# A minibinder and the surface of a helix-turn-helix protein

The surface this binder covers is part helix and part loop. The helices offer glutamines, isoleucines and exposed backbone, while the loops present an arginine, a lysine and a tryptophan. It belongs to a helix-turn-helix DNA binding domain protein from an unclassified Zitchvirus, and the sequence shown may be just one domain of it.

Target sequence: MTDKPRLLRQGQAAEYIGVGISTIQRMIASGALPTVQLTPKGWPMIDRHDLDAYIEQRKQAKEIAG

Starting binder, a helical chain of 90 residues: SLKEIVEKIVKILAKPVVSEKDLDELMNLFEDIAGEGEREEAAKILKKLAKENGVSEEIADIAVAMLEDPAKSVEYMNKLKAELAKKAAG

The two are predicted to dock like this:
């Protein structure tokens, strides 16, 4: 079990990848980064694995295009 | 406490110019209001404190809407940012 949570708040997601919260919000708004609500009226959370996958995807997409 | 969190939110919303760092802090403060009952109570406190501190009805309504519908938090943050920018421009 890792010492970091699987589901991250927007602020925690920003800290995890070293960006401002506005960057996380743009990723969510574009539809590229999925969110999870654990309750019907809870804050949207980011699955850390989806965040890791997003970054890996961007790295691989650049390699393929290049 | 909940009141302290909301006081900090209102203090940021009342600033003449709200920076990107202020917006990041603002979102963190909103996310600290984690429970559904806490968000309902926070909305009531926010309406009262915003009025007392000269935060416009437009800005206060968006902040309350975000507490009532967190699923749309990104949309509401964009609306807040737009309204805060209009205030700074005026």
């Amino acid at each position: 079990m890792t010492d970091k949570p699987r589901l991250l708040r927007q602020g925690q997601a920003a800290e995890y990848i070293g960006v401002g919260i506005s960057t996380i919000q743009r990723m969510i708004a574009s539809g590229a980064l999925p969110t999870v609500q654990l309750t019907p009226k809870g804050w949207p959370m980011i699955d850390r694995h989806d965040l890791d996958a997003y970054i890996e995807q961007r790295k691989q997409a650049k390699e393929i295009a290049g | 406490s909940l009141k302290e969190i909301v006081e900090k939110i209102v203090k940021i919303l009342a600033k003449p110019v709200v920076s990107e760092k202020d917006l990041d802090e603002l979102m963190n403060l909103f996310e600290d209001i984690a429970g559904e009952g806490e968000r309902e109570e926070a909305a009531k406190i926010l309406k009262k404190l915003a009025k007392e501190n000269g935060v416009s009805e437009e800005i206060a309504d968006i902040a309350v809407a975000m507490l009532e519908d967190p699923a749309k938090s990104v949309e509401y943050m964009n609306k807040l940012k737009a309204e805060l920018a209009k205030k700074a421009a005026g």

Every structure here is computed, and every effect on binding is a judgment of the modelled interface rather than a measurement.

Each step makes changes to the working design, the best binder so far, and they are carried forward only if binding is predicted to improve. Changed residues always belong to the binder.

## Around the target's tryptophan loop

Problem 1. Is F30L/E36M/R39L worth making in the starting binder?

Solution. Probably not; binding is predicted to fall sharply. F30 in helix 2 rests against target W43 and hydrogen-bonds to it through its own backbone. In helix 3, E36 forms a salt bridge with target K41, while R39 bonds to that lysine's backbone and lies against W43. Methionine and leucine cannot supply these polar side-chain contacts, which may matter, but the variant cannot be placed reliably on the target.

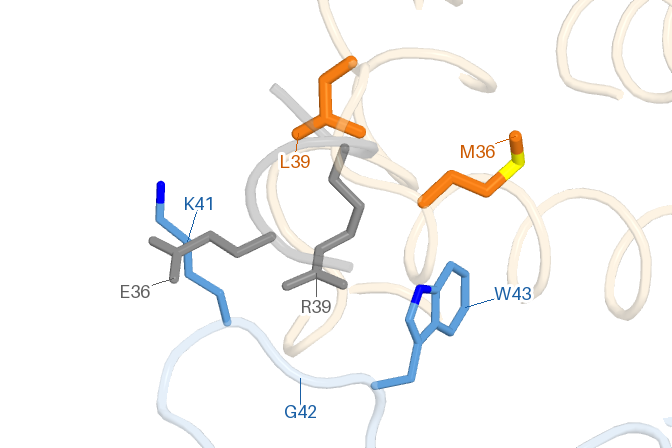
R39L and E36M beside target K41, G42 and W43, with old side chains gray, new ones orange and target residues blue. Only one of the repeated predictions is pictured each time, with dashes for its possible hydrogen bonds; the description keeps to bonds found in a majority of the models.

Problem 2. Is E31W/E36D/R39Y worse at binding than the working design?

Solution. Yes, it is predicted to be far worse. E31 in helix 2 fits against target R9, Q10 and W43 and hydrogen-bonds to the backbone of Q10 and G11. Tryptophan lacks its carboxylate, aspartate shortens the reach toward target K41, and tyrosine removes R39's charge. With no dependable model of the complex, any of these could be responsible.

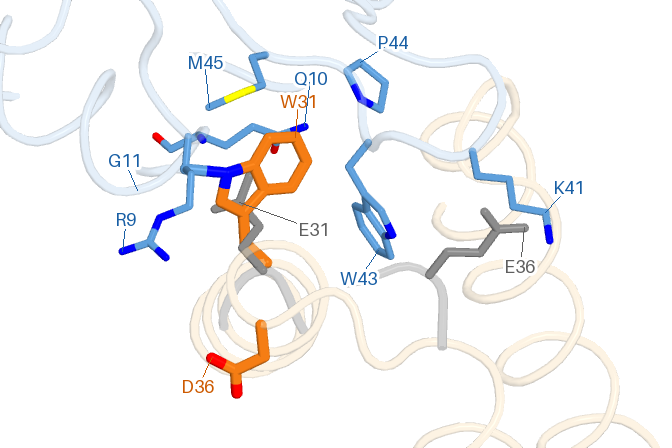
E31W and E36D with target R9, Q10, G11, K41 and W43.

Problem 3. Would you expect I33S/M66A to help the binder engage the target?

Solution. No, it is expected to hinder engagement severely. Loop residue I33 bonds through its backbone to target W43, which M66 in helix 4 also touches. Smaller side chains may leave the tryptophan's surroundings poorly supported, although the variant's position is uncertain.

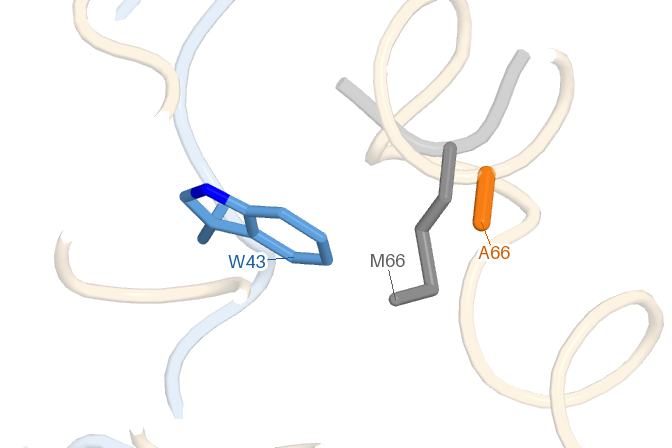
M66A next to target W43.

Problem 4. What happens to binding with N28T/S73Q?

Solution. Predicted binding drops steeply. Position 28 in helix 2 only grazes the target before and after. In helix 5, Q73 keeps serine's hydrogen bond to target Q10 and contact with W43, and also reaches P44. Binder M27 loses contact with target Q10, perhaps through crowding, but the contacts hardly explain so large a fall.

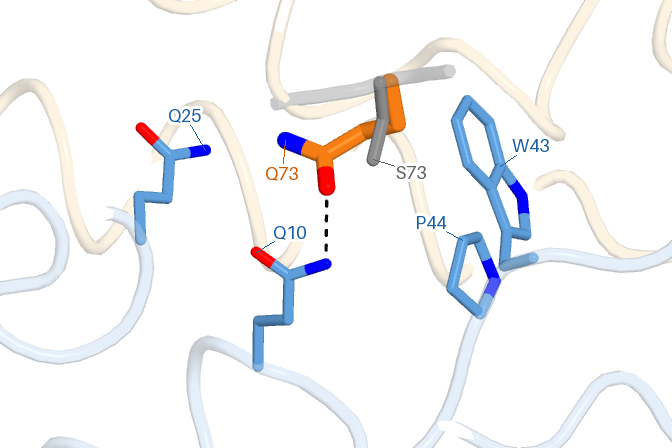
S73Q among target Q10, Q25, W43 and P44.

Problem 5. Is R39Q/A71G/S73A a worthwhile set of changes?

Solution. Probably not; a large loss of binding is predicted, with no clear bound arrangement. Glutamine lacks the flat, charged group that suits R39 to an aromatic ring such as target W43. Alanine cannot make S73's bond to target Q10, and glycine may loosen the loop where A71 skims the target. Their effects cannot be separated here.

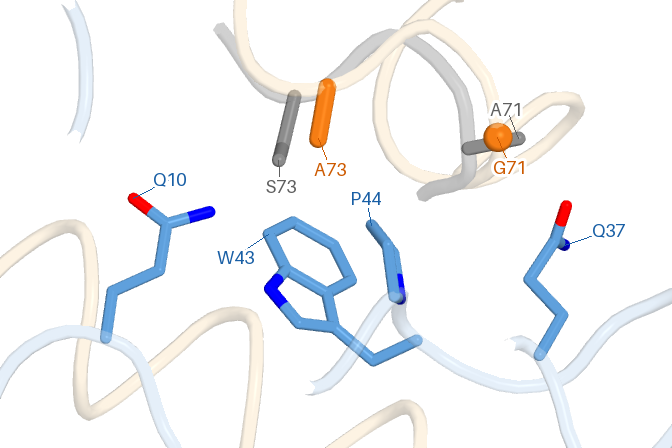
S73A and A71G with target Q10, Q37, W43 and P44.

Problem 6. Does I33Y/R39D/S73Y bind less well than the working design?

Solution. Yes, much less well in the prediction. I33, R39 and S73 all meet target W43. The tyrosines may crowd its ring, and aspartate reverses the charge beside it, but no trustworthy placement is available to confirm either idea.

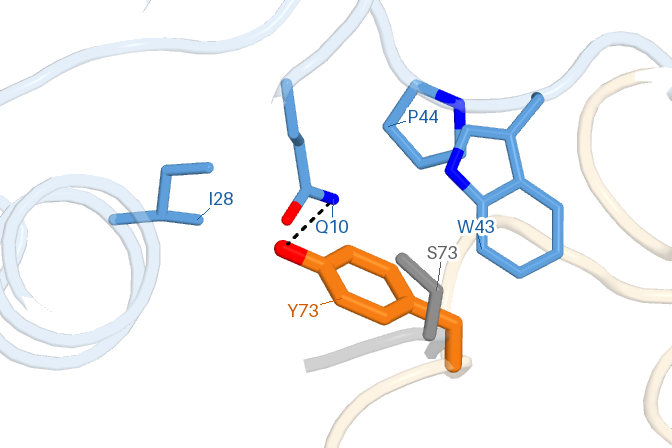
S73Y with target Q10, I28, W43 and P44.

## The target's helices and neighboring loops

Problem 7. Should D24Q/V74K help the binder engage?

Solution. No, modelled engagement is far poorer. D24 in helix 2 touches target I21 and hydrogen-bonds to its backbone, while V74 in helix 5 sits against target Q25 and I28. A long, charged lysine may suit that partly hydrophobic patch badly, though the variant's placement is unresolved and D24Q may contribute.

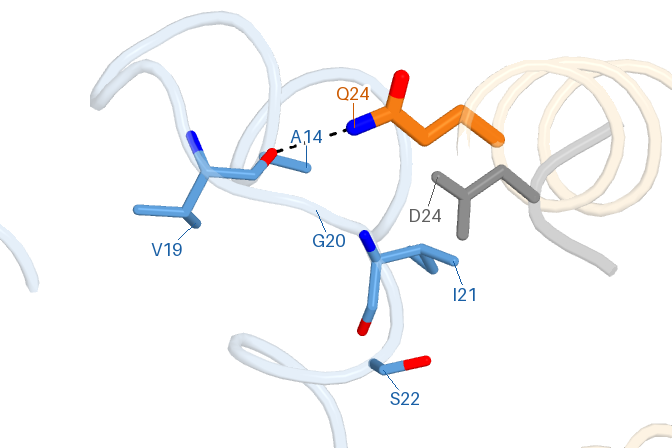
D24Q near target A14, G20, I21 and S22.

Problem 8. What does introducing E31Y/R39L do to binding?

Solution. Computed binding decreases greatly, and no convincing complex emerges. E31 bonds to the target backbone at Q10 and G11, and R39 does so at K41. Tyrosine is a poor mimic of a carboxylate and leucine's side chain cannot hydrogen-bond, so both attachments are plausibly disrupted.

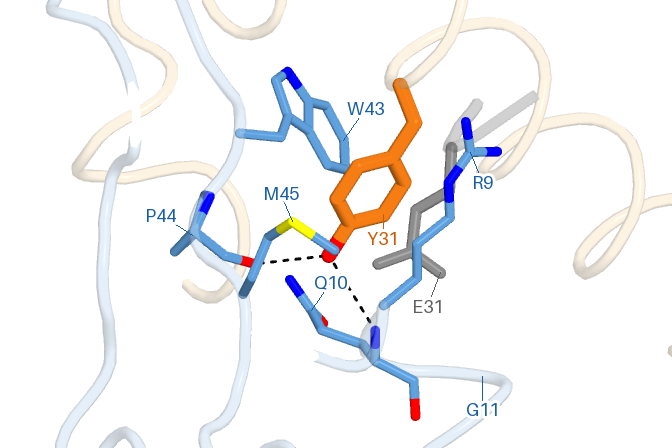
E31Y with target R9, Q10, G11 and W43.

Problem 9. Would F30W/R39F/V74H pay off?

Solution. Probably not; binding is predicted to be much weaker. F30 and R39 both lean on target W43, and V74 on target Q25 and I28. Aromatic rings need room and a suitable angle to pack well, which these may lack. Where they would sit remains unknown.

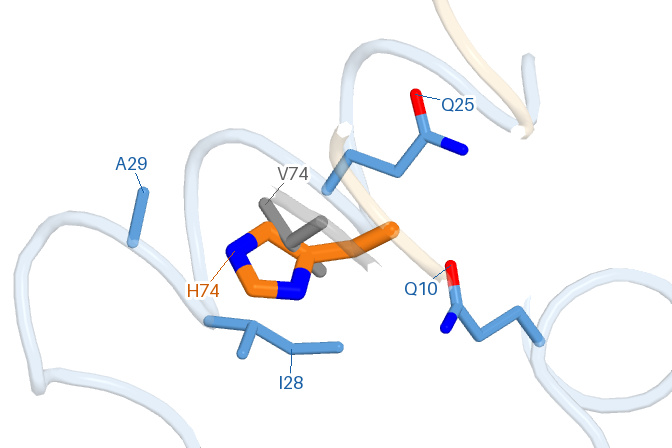
V74H with target Q10, Q25, I28 and A29.

Problem 10. Is D24T/S73A a weaker binder than the working design?

Solution. No, the two are predicted to be comparable. T24 still touches target I21 but loses the bond to its backbone. A73 gives up the bond to target Q10, keeps W43 and adds P44. Binder E31 loses some contact with target Q10 and G11, while binder E20 gains a hydrogen bond to the target's S22 backbone and binder K81 gains one to target Q25. These gains may offset the losses. The starting binder remains the working design.

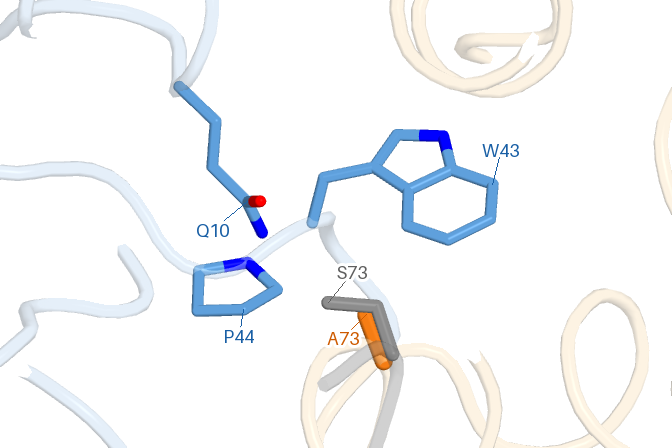
S73A beside target Q10, W43 and P44.

Problem 11. Is E31Y/D32Y/S73Y likely to aid engagement?

Solution. No, it is expected to hinder it greatly. In helix 2, E31 lies against target R9 and D32 forms a salt bridge with it. Tyrosines remove both negative charges, and Y73 adds bulk where serine meets target Q10 and W43. Lost charge and crowding are both plausible causes, since the new contacts cannot be established.

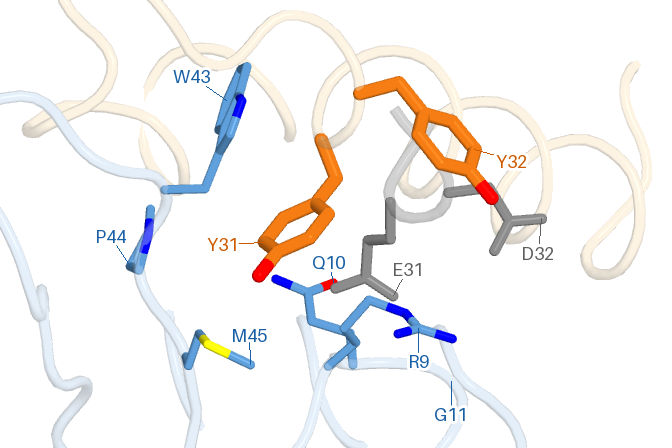
E31Y and D32Y with target R9, Q10, G11 and W43.

Problem 12. How does binding respond to D24L/A71K?

Solution. Predicted binding increases. L24 gives up aspartate's bond to the target's I21 backbone but nestles against both G11 and I21. In the loop, K71 reaches target Q37, which alanine only brushed. Binder E20 also gains contact with target G20 and hydrogen bonds to the backbone of I21 and S22.

Exposed backbone amides at the start of a helix welcome a carboxylate, so E20 may be taking over that role from D24 while leucine adds hydrophobic contact. Neither change is tested alone, and both enter the working design.

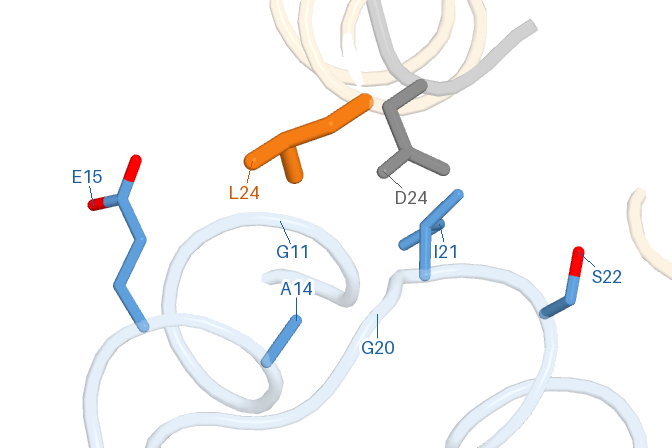
D24L with target G11, G20, I21 and S22.

## Between the target's I21 and W43

Problem 13. Is M27Q/R39W/P70S worth adding?

Solution. Probably not; a steep fall in binding is predicted. M27 in helix 2 spans target Q10, I21 and W43, and loop residue P70 covers target K41, G42 and W43. Polar replacements may weaken this packing, while tryptophan may not reproduce R39's bond to the K41 backbone. The variant has no well-defined position on the target.

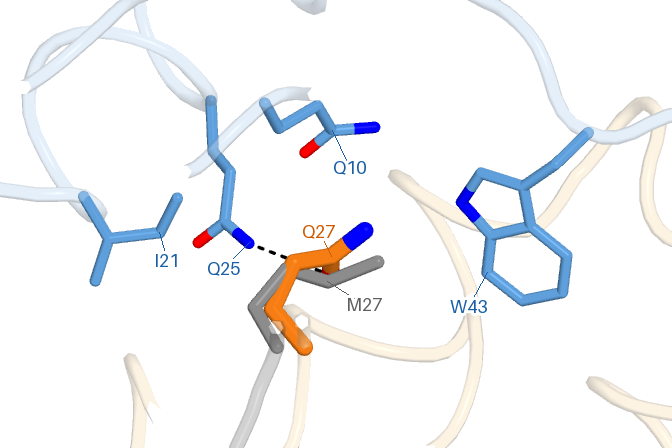
M27Q among target Q10, I21, Q25 and W43.

Problem 14. Does L23N/F30M/M66A bind worse than the working design?

Solution. Yes, it is predicted to be worse. Position 23 in helix 2 stays at the fringe of target I21 and S22, and M30 keeps phenylalanine's contacts with target W43. A66 nearly loses that ring, and binder L67 comes against it. Binder E31 no longer packs against target Q10 or bonds to G11, and binder S73 loses its bond to Q10. This shift may explain the decline, but no single change can be blamed.

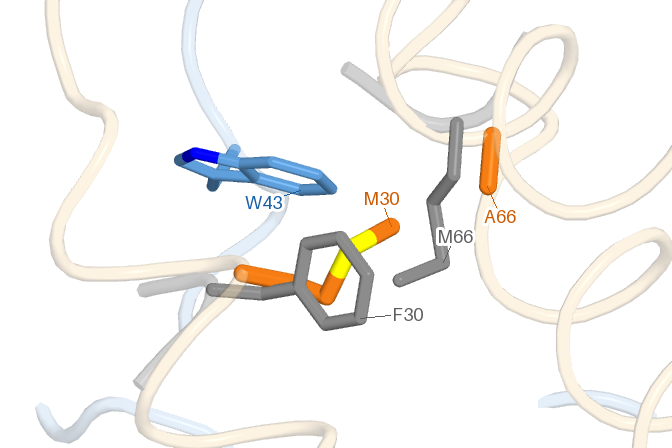
F30M and M66A around target W43.

Problem 15. Would you expect M27Q/R39F to improve engagement?

Solution. No, computed engagement is much weaker. Q27 still meets target Q10 and I21 and adds a hydrogen bond to Q25, but leaves W43. F39 stays against W43 without bonding to target K41. Binder A34 gains contact with W43, but binder F30 loses its backbone bond there, and binder E20 and L24 slip off target G20 and G11, respectively. The new contacts apparently cannot repay such widespread losses.

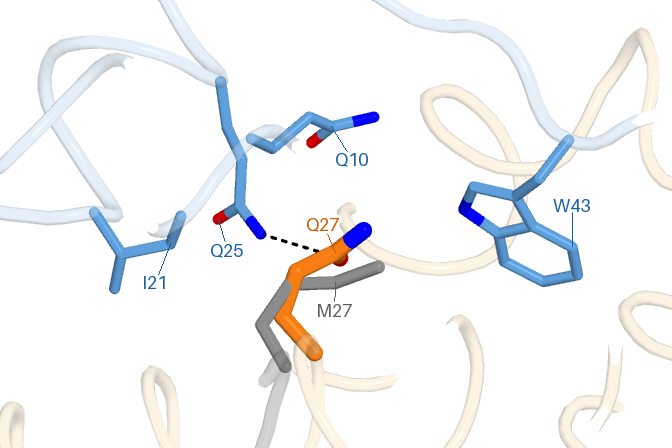
M27Q with target Q10, I21, Q25 and W43.

Problem 16. What becomes of binding with N28L/F30L/E31D?

Solution. It is predicted to decrease sharply. L28 settles against target G11 and E15, which asparagine only grazed. L30 touches target W43 without the backbone bond. D31 keeps target R9 and the bond to G11, but loses Q10 and W43. Aspartate has glutamate's charge and is one carbon shorter, suggesting that reach matters at position 31, although the other changes may contribute.

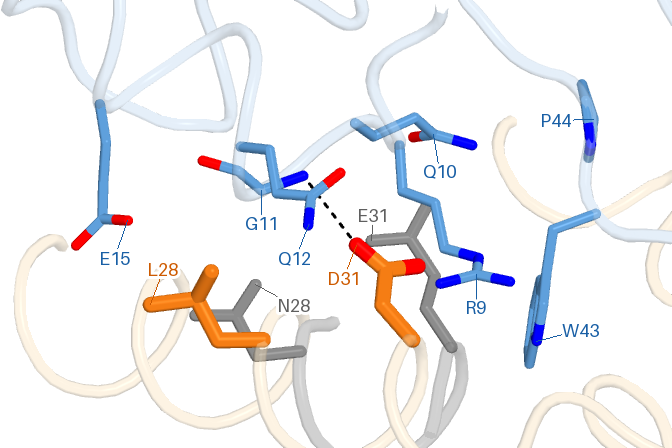
E31D and N28L with target R9, Q10, G11, E15 and W43.

## Binder helices 2 and 5 and their surroundings

Problem 17. Is there anything to gain from L67N/K71I/M77L?

Solution. Probably not; predicted binding falls a long way. In helix 4, N67 loses leucine's faint contact with target W43. I71 still meets target Q37, and L77 in helix 5 keeps target Q25 and adds I21. Elsewhere, binder R39 comes off W43 and binder K81 loses a hydrogen bond to Q25. Disturbance around the tryptophan may matter, but the contacts give only a partial explanation.

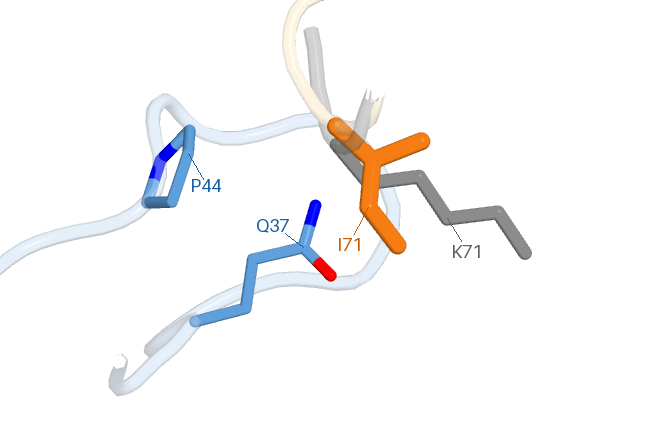
K71I beside target Q37 and P44.

Problem 18. Is L24D/V74Y poorer at binding than the working design?

Solution. Yes, far poorer by prediction. Y74 keeps target Q25 and I28 and adds A29. The restored D24 regains its bond to the target's I21 backbone but loses G11, and binder E20 loses its contact with target G20 and its bonds to the I21 and S22 backbone. This mirrors step 12 and suggests that D24 and E20 compete for one site, though the bulky tyrosine may carry its own cost.

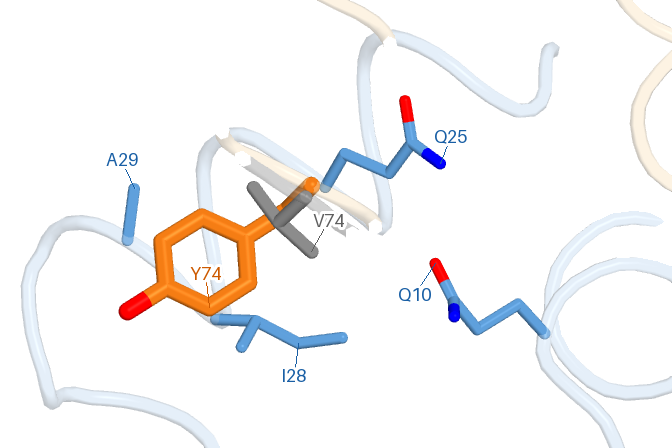
V74Y with target Q10, Q25, I28 and A29.

Problem 19. Should F30L/E40K/G90Q help the binder engage the target?

Solution. Yes, it is predicted to help. L30 stays against target W43 but loses the backbone bond, and binder K81 loses its bond to target Q25. Neither position 40 in helix 3 nor position 90 at the chain's end touches the target consistently, before or after. The contacts do not explain the gain, and no change is isolated. All three enter the working design, which suggests that F30L alone does not account for steps 1 and 16.

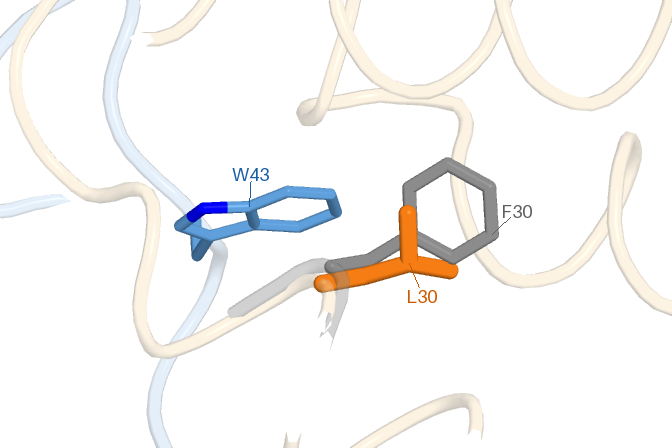
F30L next to target W43.

## The whole interface

The best design overall carries D24L/F30L/E40K/A71K/G90Q, from steps 12 and 19, and is predicted to bind far better than the starting binder, with a confidently modelled interface.

Final sequence: SLKEIVEKIVKILAKPVVSEKDLLELMNLLEDIAGEGERKEAAKILKKLAKENGVSEEIADIAVAMLEDPKKSVEYMNKLKAELAKKAAQ

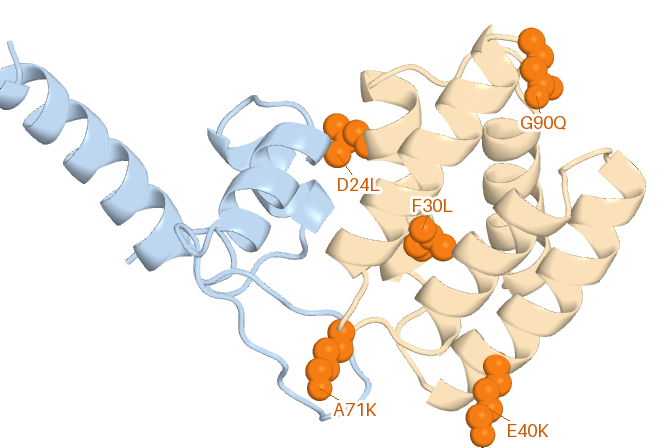
The whole final complex, with the target pale blue, the binder pale orange and side chains that differ from the start as orange spheres.

The predictions favor a close fit around target W43, formed by binder M27, L30, E31, R39, P70 and S73, with a backbone hydrogen bond from I33. Position 30 accommodates phenylalanine or leucine, and position 73 appears to prefer something small, serine or alanine. Every variant that replaces R39 fares much worse, though always alongside other changes.

They also favor acidic side chains that reach their partners: binder E31 at the target's Q10 and G11 backbone, E20 at its I21 and S22 backbone, D32 beside its R9, and E36 beside its K41. Binder L24 covers target G11 and I21, K71 reaches target Q37, and hydrophobic V74 and M77 lie along the target helix bearing Q25. Hydrogen bonds from binder N28 to target E15 and from binder K81 to target S22 complete the interface.

The predictions disfavor combinations that put bulky residues at 73 or 74, shorten E31 or make it aromatic, introduce glutamine at 27, trim M66 to alanine, or return aspartate to 24. Because the changes come in groups, these are inferred preferences, but they favor preserving the fit around the tryptophan and the bonds to the target backbone over simply adding contacts.